# Recognising a strand edge and a helix face on a DUF3768 protein

An exposed strand edge offers backbone hydrogen bonds, but they are of limited value while water can compete for them. A binder has to align its own backbone with that edge and also fit side chains against the surrounding surface. On this DUF3768 domain-containing protein from Hyphomicrobiales, that surface included a loop and a helix bearing both greasy and polar groups.

Target sequence: MVLSQSSDHQRKIAILNDAFRSTFLCGSVCVTAGVHLLGNGFVKAALLAVRDFDRFEDANDPYDEHDFGSLVVLERKLFWKIDYYDPSMTHGSEDPANGEITRRVLTVMLAEEY

Starting minibinder, 64 residues: MITNASLSARQRARLRARLGMEDVEVSAIIHSRLPDGKNVYYVLFSDDSLYSVTEEEFLDIIRQ

Backbone model:
Amino acid sequence: MVLSQSSDHQRKIAILNDAFRSTFLCGSVCVTAGVHLLGNGFVKAALLAVRDFDRFEDANDPYDEHDFGSLVVLERKLFWKIDYYDPSMTHGSEDPANGEITRRVLTVMLAEEY
Amino acid sequence: MITNASLSARQRARLRARLGMEDVEVSAIIHSRLPDGKNVYYVLFSDDSLYSVTEEEFLDIIRQ
Repeated sequence: MVLSQSSDHQRKIAILNDAFRSTFLCGSVCVTAGVHLLGNGFVKAALLAVRDFDRFEDANDPYDEHDFGSLVVLERKLFWKIDYYDPSMTHGSEDPANGEITRRVLTVMLAEEY
Repeated sequence: MITNASLSARQRARLRARLGMEDVEVSAIIHSRLPDGKNVYYVLFSDDSLYSVTEEEFLDIIRQ
């Protein structure tokens, strides 16, 4: 399949997101208070499951950017999401495909918190 | 926001020593902001062990 320029941009974003999520490098990783309150064992299981996540579906990933996912960990439904900020963390990134001007934040949350 | 990349090798060594994990490497620092505005940090190690630390203890470790 031949990719368009827009598709190439989305692919670059997905590559950066996959690299960040699967390593926890080059960005900030957060868990919500709801996730924290379920205890360290749950937090560990959630983080490891998000790190290994690979089940992107059209309903949850319509732009193929790999910036959001849904999973079940120890019978609790979670979402994870990557947000893109400028280097000052005050506005959204001008170009999420450019890691040098983008600060990524991965947040793991309970589905009911979304 | 403090990330694994923002810590020096000395700071990571202090985390390893303080948490008794000198035989493994720090893989990630994870942050949680609680409803009362306080923060908790988690340190994930290369063997997939995870430890939580209060913000006060975390800053004390990395400041030294």

Every structure and every statement about binding here came from computation, with no experiment behind it. Each design was built on the current lead, initially the starting sequence, and compared with it. All swaps were in the binder, and target residues are identified as such.

## Ala5 to Glu, Val53 to Leu

This design was predicted to bind better and became the current lead. Ala5, in the binder's opening loop, had made no steady contact, whereas the longer Glu packed against target Leu25 and hydrogen-bonded to the backbone of target Cys26. Position 53, in the third strand, stayed clear of the target. The new loop contacts may have helped, although neither swap was tested alone.

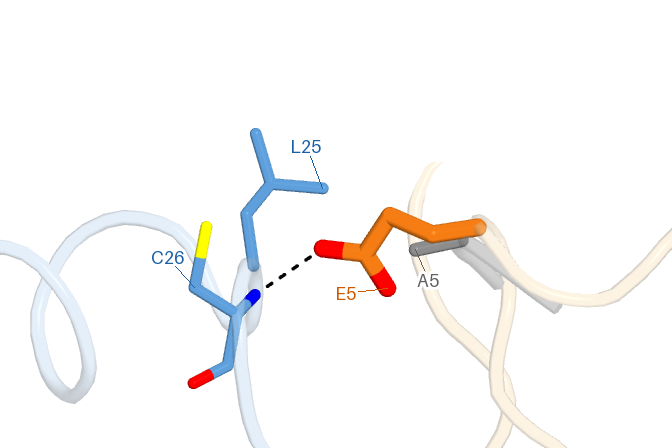
Ala5 to Glu beside target Leu25 and Cys26, with the old side chain gray, the new one orange and target residues blue. Dashes in these pictures mark polar contacts in a single prediction; only those that persist from model to model count as bonds in the text.

## Glu5 to Asp, Leu44 to Lys, Ser52 to His

These swaps were expected to hurt badly, and the binder adopted a different pose. Asp5 lost the loop contacts, and Lys44, in the second strand, gave up leucine's packing on target Phe24. His52, in the third strand, left target Asn40 for target Val31, Thr32 and Thr107. Placing a charge at a hydrophobic contact was one plausible cause.

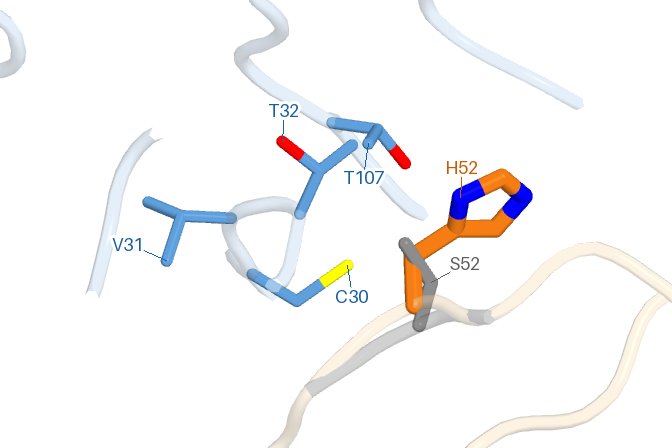
Ser52 to His with target Val31, Thr32 and Thr107, the old binder laid onto the new pose.

## Asn4 to Arg, Ser32 to Val

Predicted binding was essentially unchanged, so the lead stayed. Arg4 only grazed target Leu25, as Asn had. Val32, in the first strand, kept packing on target Val31 and His36 but lost serine's hydrogen bonds to the target backbone, which suggested that those bonds were dispensable.

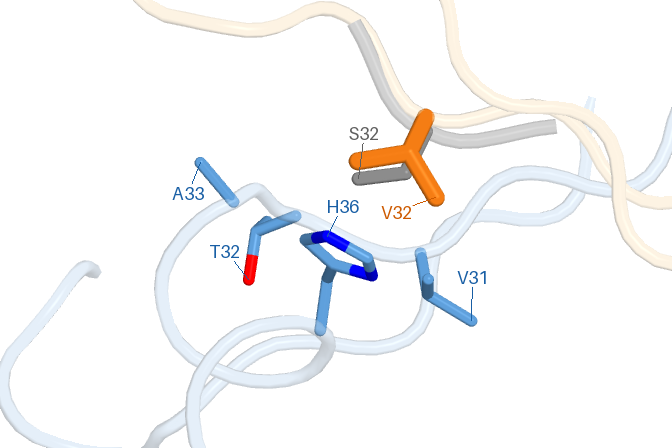
Ser32 to Val near target Val31, Thr32 and His36.

## Asn4 to Tyr, Ser49 to Asp

This pair was expected neither to help nor to hurt, and was not kept. The Tyr4 ring turned a glancing contact with target Leu25 into proper packing. Asp49, like the serine before it, only brushed target Lys44, forming no salt bridge.

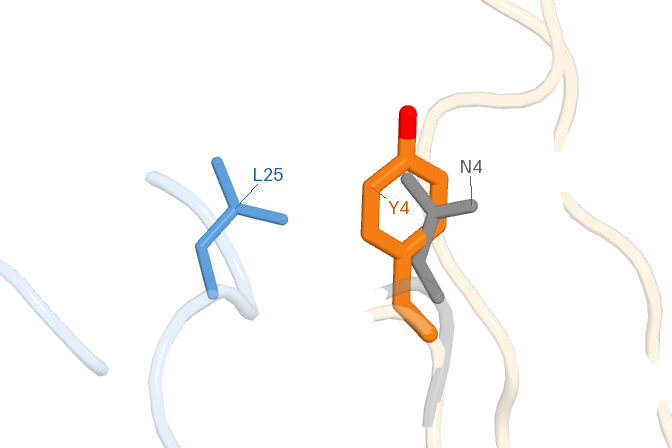
Asn4 to Tyr beside target Leu25.

## Glu5 to Trp, Tyr42 to Asn, Leu50 to Trp

The resulting design was predicted to bind far worse. Tyr42, in the second strand, had hydrogen-bonded to target His36 and packed on target Val43, and the short Asn did neither. Trp50, in the third strand, still met target Val43 and Lys44 but lost target Leu47. Trp5 exchanged the earlier loop contacts for packing on target Cys26 and Gly27. A poorer fit against the target helix probably contributed.

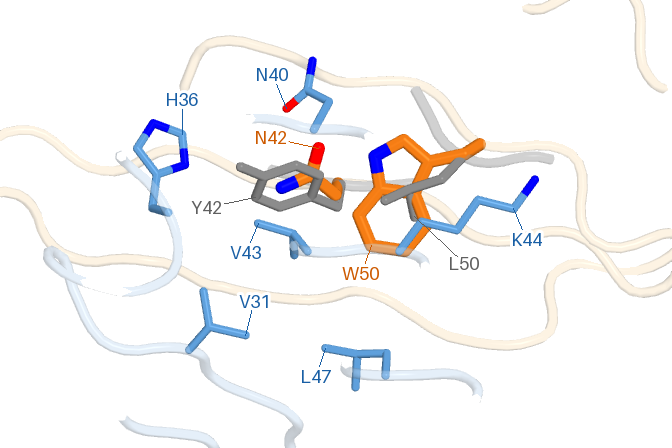
Leu50 to Trp and Tyr42 to Asn with target His36, Val43, Lys44 and Leu47.

## Ser32 to Glu, Val40 to Thr, Tyr42 to Ile

Together these were expected to hurt severely. Glu32 traded hydrogen bonds to the target backbone for one to target His36. Thr40 loosened its packing on that histidine, while Ile42 lost tyrosine's hydrogen bond and scarcely reached target Val43. Isoleucine's greasiness apparently could not replace a long ring with a polar tip, though the other swaps may have shared the blame.

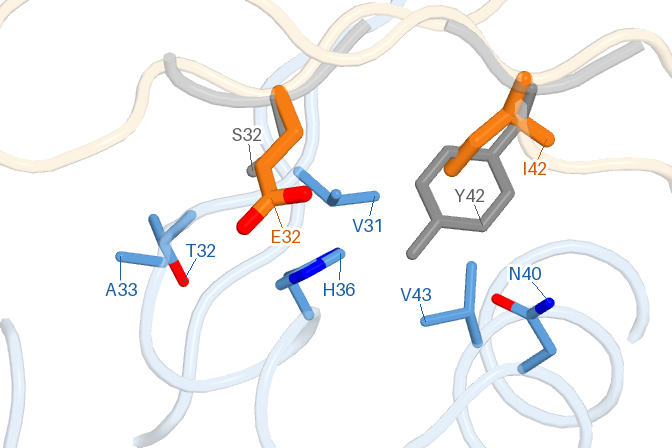
Ser32 to Glu and Tyr42 to Ile near target Val31, His36 and Val43.

## Met1 to Pro, Asn4 to Tyr, Ser6 to Gln

With these loop swaps, the binder was predicted to bind better, and all were carried into the new lead. Tyr4 again packed on target Leu25, while Glu5 ceased to. Pro1 lost methionine's contact with target Ser28, and position 6 made no steady contact before or after. Since Tyr4 had brought no gain alongside Asp49, the contacts did not readily explain the improvement.

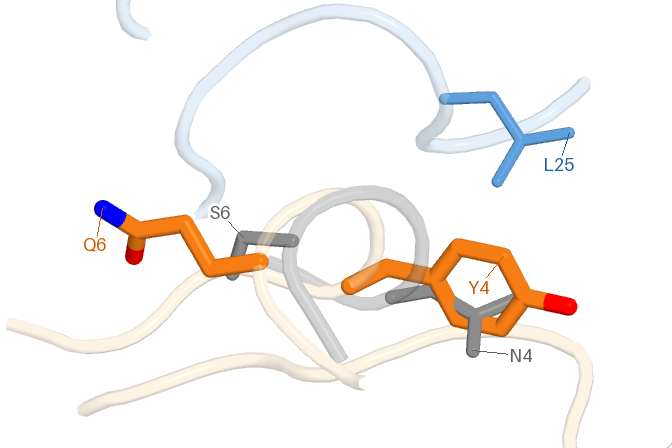
Asn4 to Tyr and Ser6 to Gln, with target Leu25.

## Leu44 to Ile, Leu50 to Ile

The double swap was predicted to bind much worse. Ile44 made only glancing contact with target Phe24, where leucine had packed. Ile50 retained target Lys44 but lost target Val43 and Leu47. Isoleucine is leucine's isomer, branched nearer the backbone, so the loss pointed to shape rather than hydrophobicity.

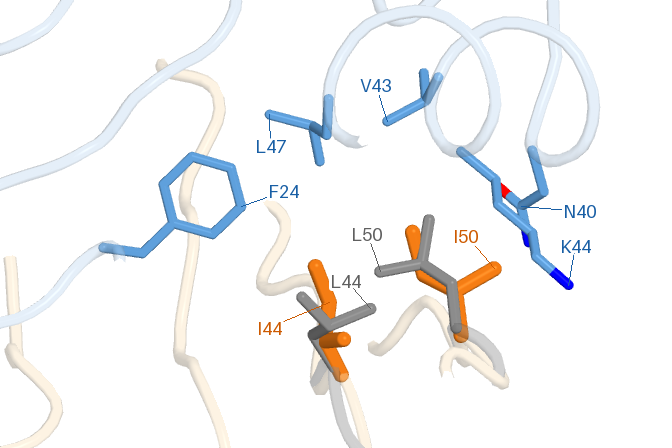
Leu50 to Ile and Leu44 to Ile with target Phe24, Val43, Lys44 and Leu47.

## Thr3 to Ser, Ala9 to Pro, His31 to Arg

This combination was expected to hurt. Arg31, in the first strand, preserved backbone pairing with target Val29 and Val31 but lost histidine's additional hydrogen bond and its packing on target Cys30. Ser3 lost threonine's packing on target Ser28. Position 9 made no steady contact, although proline could have disturbed the binder's helix.

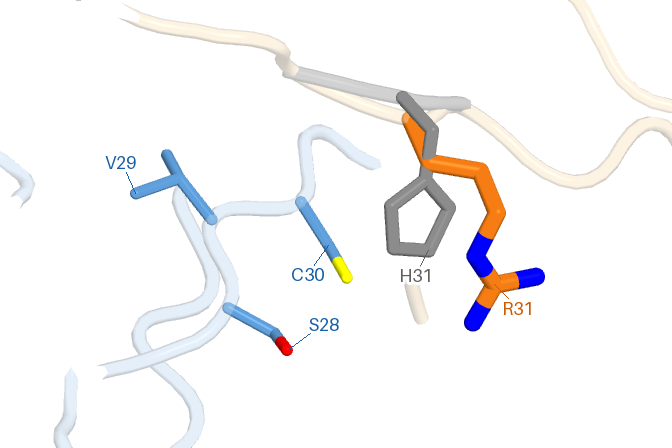
His31 to Arg beside target Ser28, Val29 and Cys30.

## His31 to Pro, Ser52 to Gly

Here too the design was predicted to bind worse. Proline has no backbone NH to donate, and Pro31 lost the pairing with target Val29 while keeping that with target Val31. Gly52 lacked the hydroxyl that had bonded to target Asn40. Either loss could have mattered.

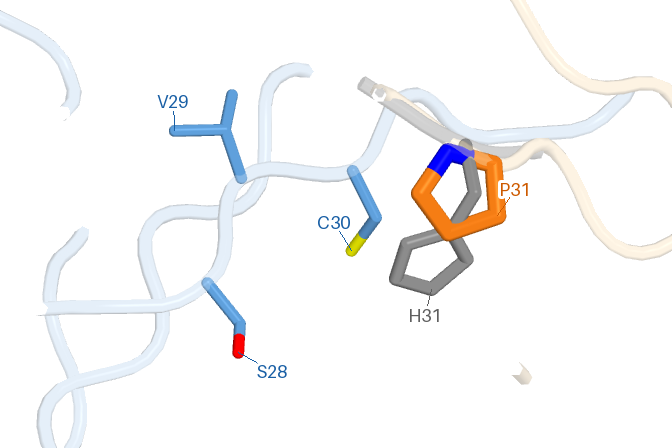
His31 to Pro beside target Val29 and Cys30.

## Ile30 to Val, Val40 to Gln

The prediction hardly moved, and the lead was retained. The smaller Val30 matched isoleucine's packing on target Val29, Cys30 and Leu47, and Gln40 still rested on target His36. The bond from binder Ser52 to target Asn40 disappeared without evident cost.

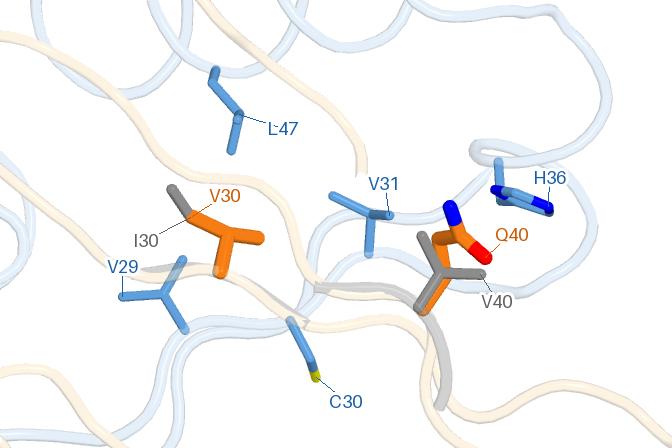
Ile30 to Val and Val40 to Gln with target Val29, Cys30, His36 and Leu47.

## Glu5 to Gly, His31 to Tyr

This design was predicted to bind about as well as the lead and did not replace it. Tyr31 lost histidine's additional hydrogen bond but kept the strand pairing and packed on target Val29 and Cys30. Gly5 gave up the bond to target Cys26, so that bond was either minor or offset by the tyrosine.

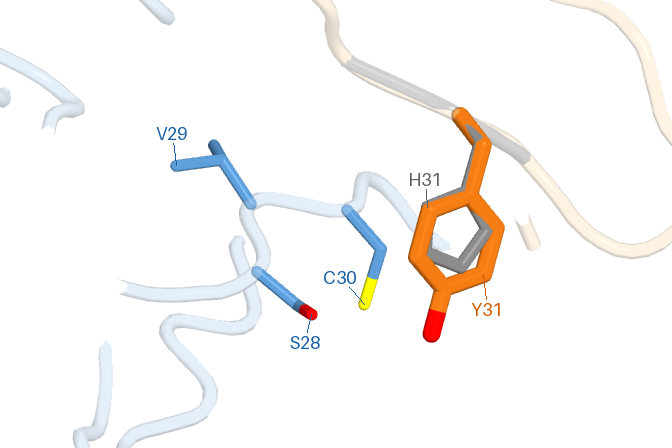
His31 to Tyr beside target Val29 and Cys30.

## His31 to Arg, Ser32 to Phe

These neighbouring swaps were expected to hurt. Arg31 kept the strand pairing and, this time, the packing on target Cys30. Phe32 lost serine's hydrogen bonds and spread across target Val31, Thr32, Ala33 and His36, while binder Leu34 lost that histidine. Because valine had been tolerated at 32, bulk seemed a likelier problem than the missing hydroxyl, though arginine may also have contributed.

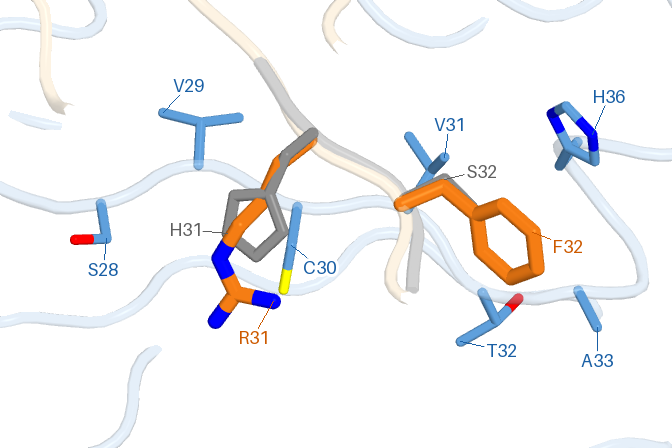
Ser32 to Phe and His31 to Arg along target Cys30, Val31, Thr32, Ala33 and His36.

## Ala28 to Met, Ser32 to Asn, Ser52 to Asp

The binder carrying these swaps was predicted to bind far worse. Met28, in the first strand, added target Leu25 to alanine's contact with target Phe24, and Asp52 still bonded to target Asn40. Asn32 kept a bond to target Val31 but lost target Thr32 and His36. Binder Thr3, Tyr4 and Ile30 also lost contacts, perhaps because larger side chains shifted the fit.

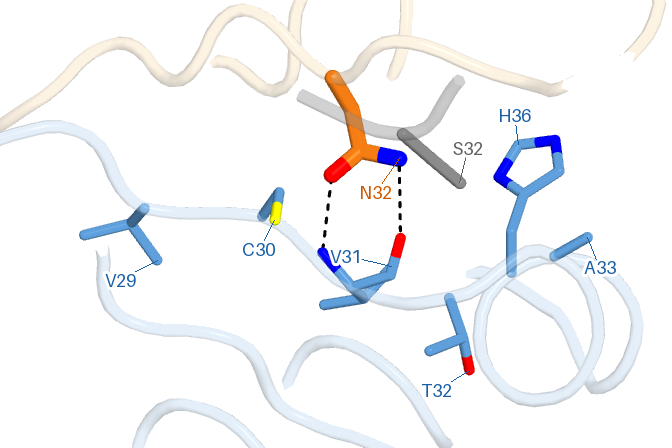
Ser32 to Asn near target Cys30, Val31, Thr32 and His36.

## Ile30 to Lys, Tyr42 to Val

This pair was expected to hurt greatly, and no reliable bound arrangement emerged. Ile30 had nestled against target Val29, Cys30 and Leu47, an unwelcoming place for a charge, and valine lacked Tyr42's reach and hydroxyl. Without a dependable structure, these explanations remained inferences.

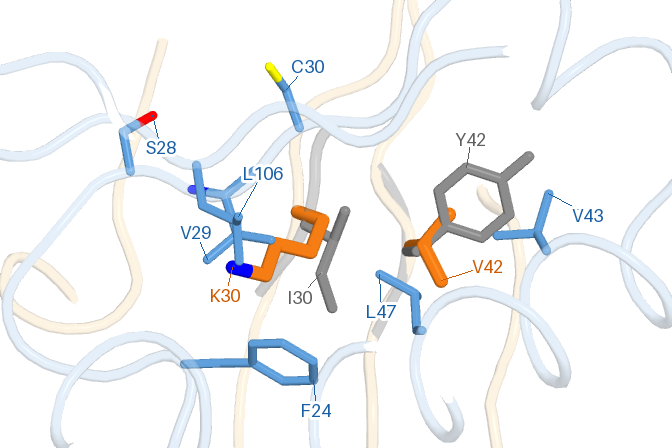
Ile30 to Lys and Tyr42 to Val, laid onto the earlier design's pose, with target Val29, Cys30, Val43 and Leu47.

## Ile30 to Val, Leu34 to Ile, Leu44 to Gly

The design was predicted to bind worse. Val30 preserved its predecessor's contacts, and Ile34 still packed on target His36. Gly44 had no side chain to lay against target Phe24, making it the likeliest cause.

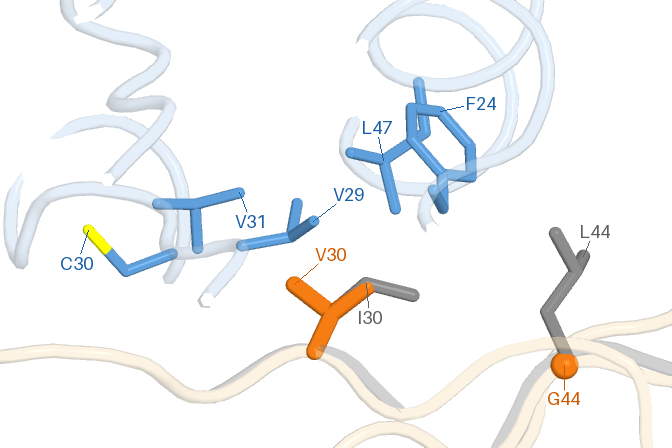
Ile30 to Val and Leu44 to Gly with target Phe24, Val29, Cys30 and Leu47.

## Leu34 to Gln, Val40 to Trp

These swaps were expected to make little difference and were not adopted. Both positions continued to pack on target His36, and Gln34 also reached target Ala33. This margin of the interface appeared to accept both polar and bulky groups.

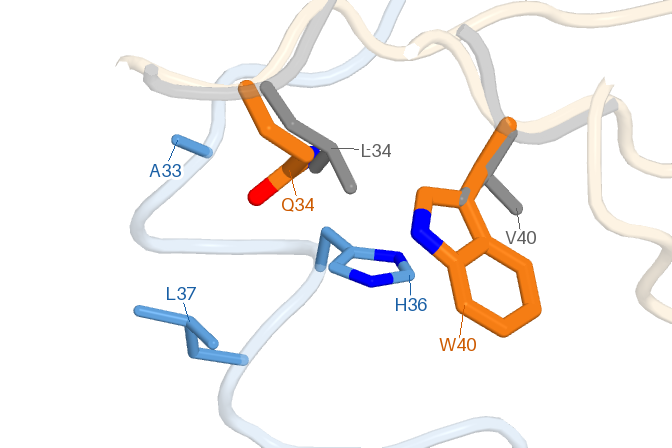
Leu34 to Gln and Val40 to Trp near target Ala33 and His36.

## What the target asked of a binder

The best design overall combined Pro1, Tyr4, Glu5, Gln6 and Leu53. It had a confidently modelled interface and was predicted to bind better than the start.

Final sequence: PITYEQLSARQRARLRARLGMEDVEVSAIIHSRLPDGKNVYYVLFSDDSLYSLTEEEFLDIIRQ

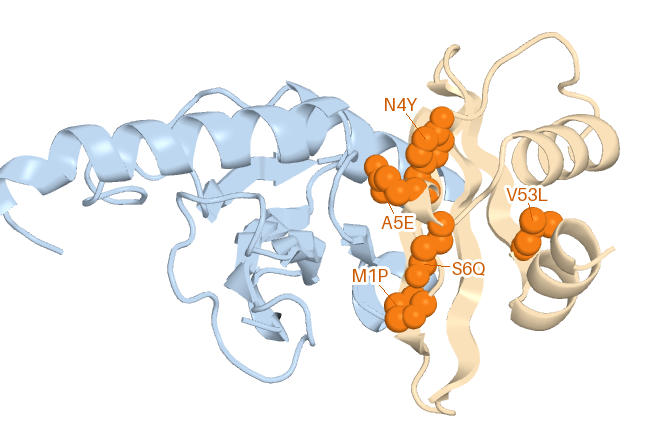
The final complex, with the target pale blue, the binder pale orange and side chains that differ from the start as orange spheres.

The predictions favored a first strand paired through binder position 31 with target Val29 and Val31. His or Tyr suited that position, flanked by Ile or Val at 30 and a small Ser or Val at 32. Beside this strand, they favored binder Leu44 on target Phe24, and binder Tyr42 and Leu50 against the target helix. Binder Ser52 was best left in place, while the salt bridge from binder Asp48 to target Arg51 was never tested by a swap.

The improvements came with changes in the opening loop, and positions 34 and 40 allowed some variety. Although the swaps were always made in combination, the predictions argued against Pro or Arg at 31, larger residues at 32, charge at 30 or 44, shorter side chains at 42, and replacing Leu44 or Leu50, even with isoleucine.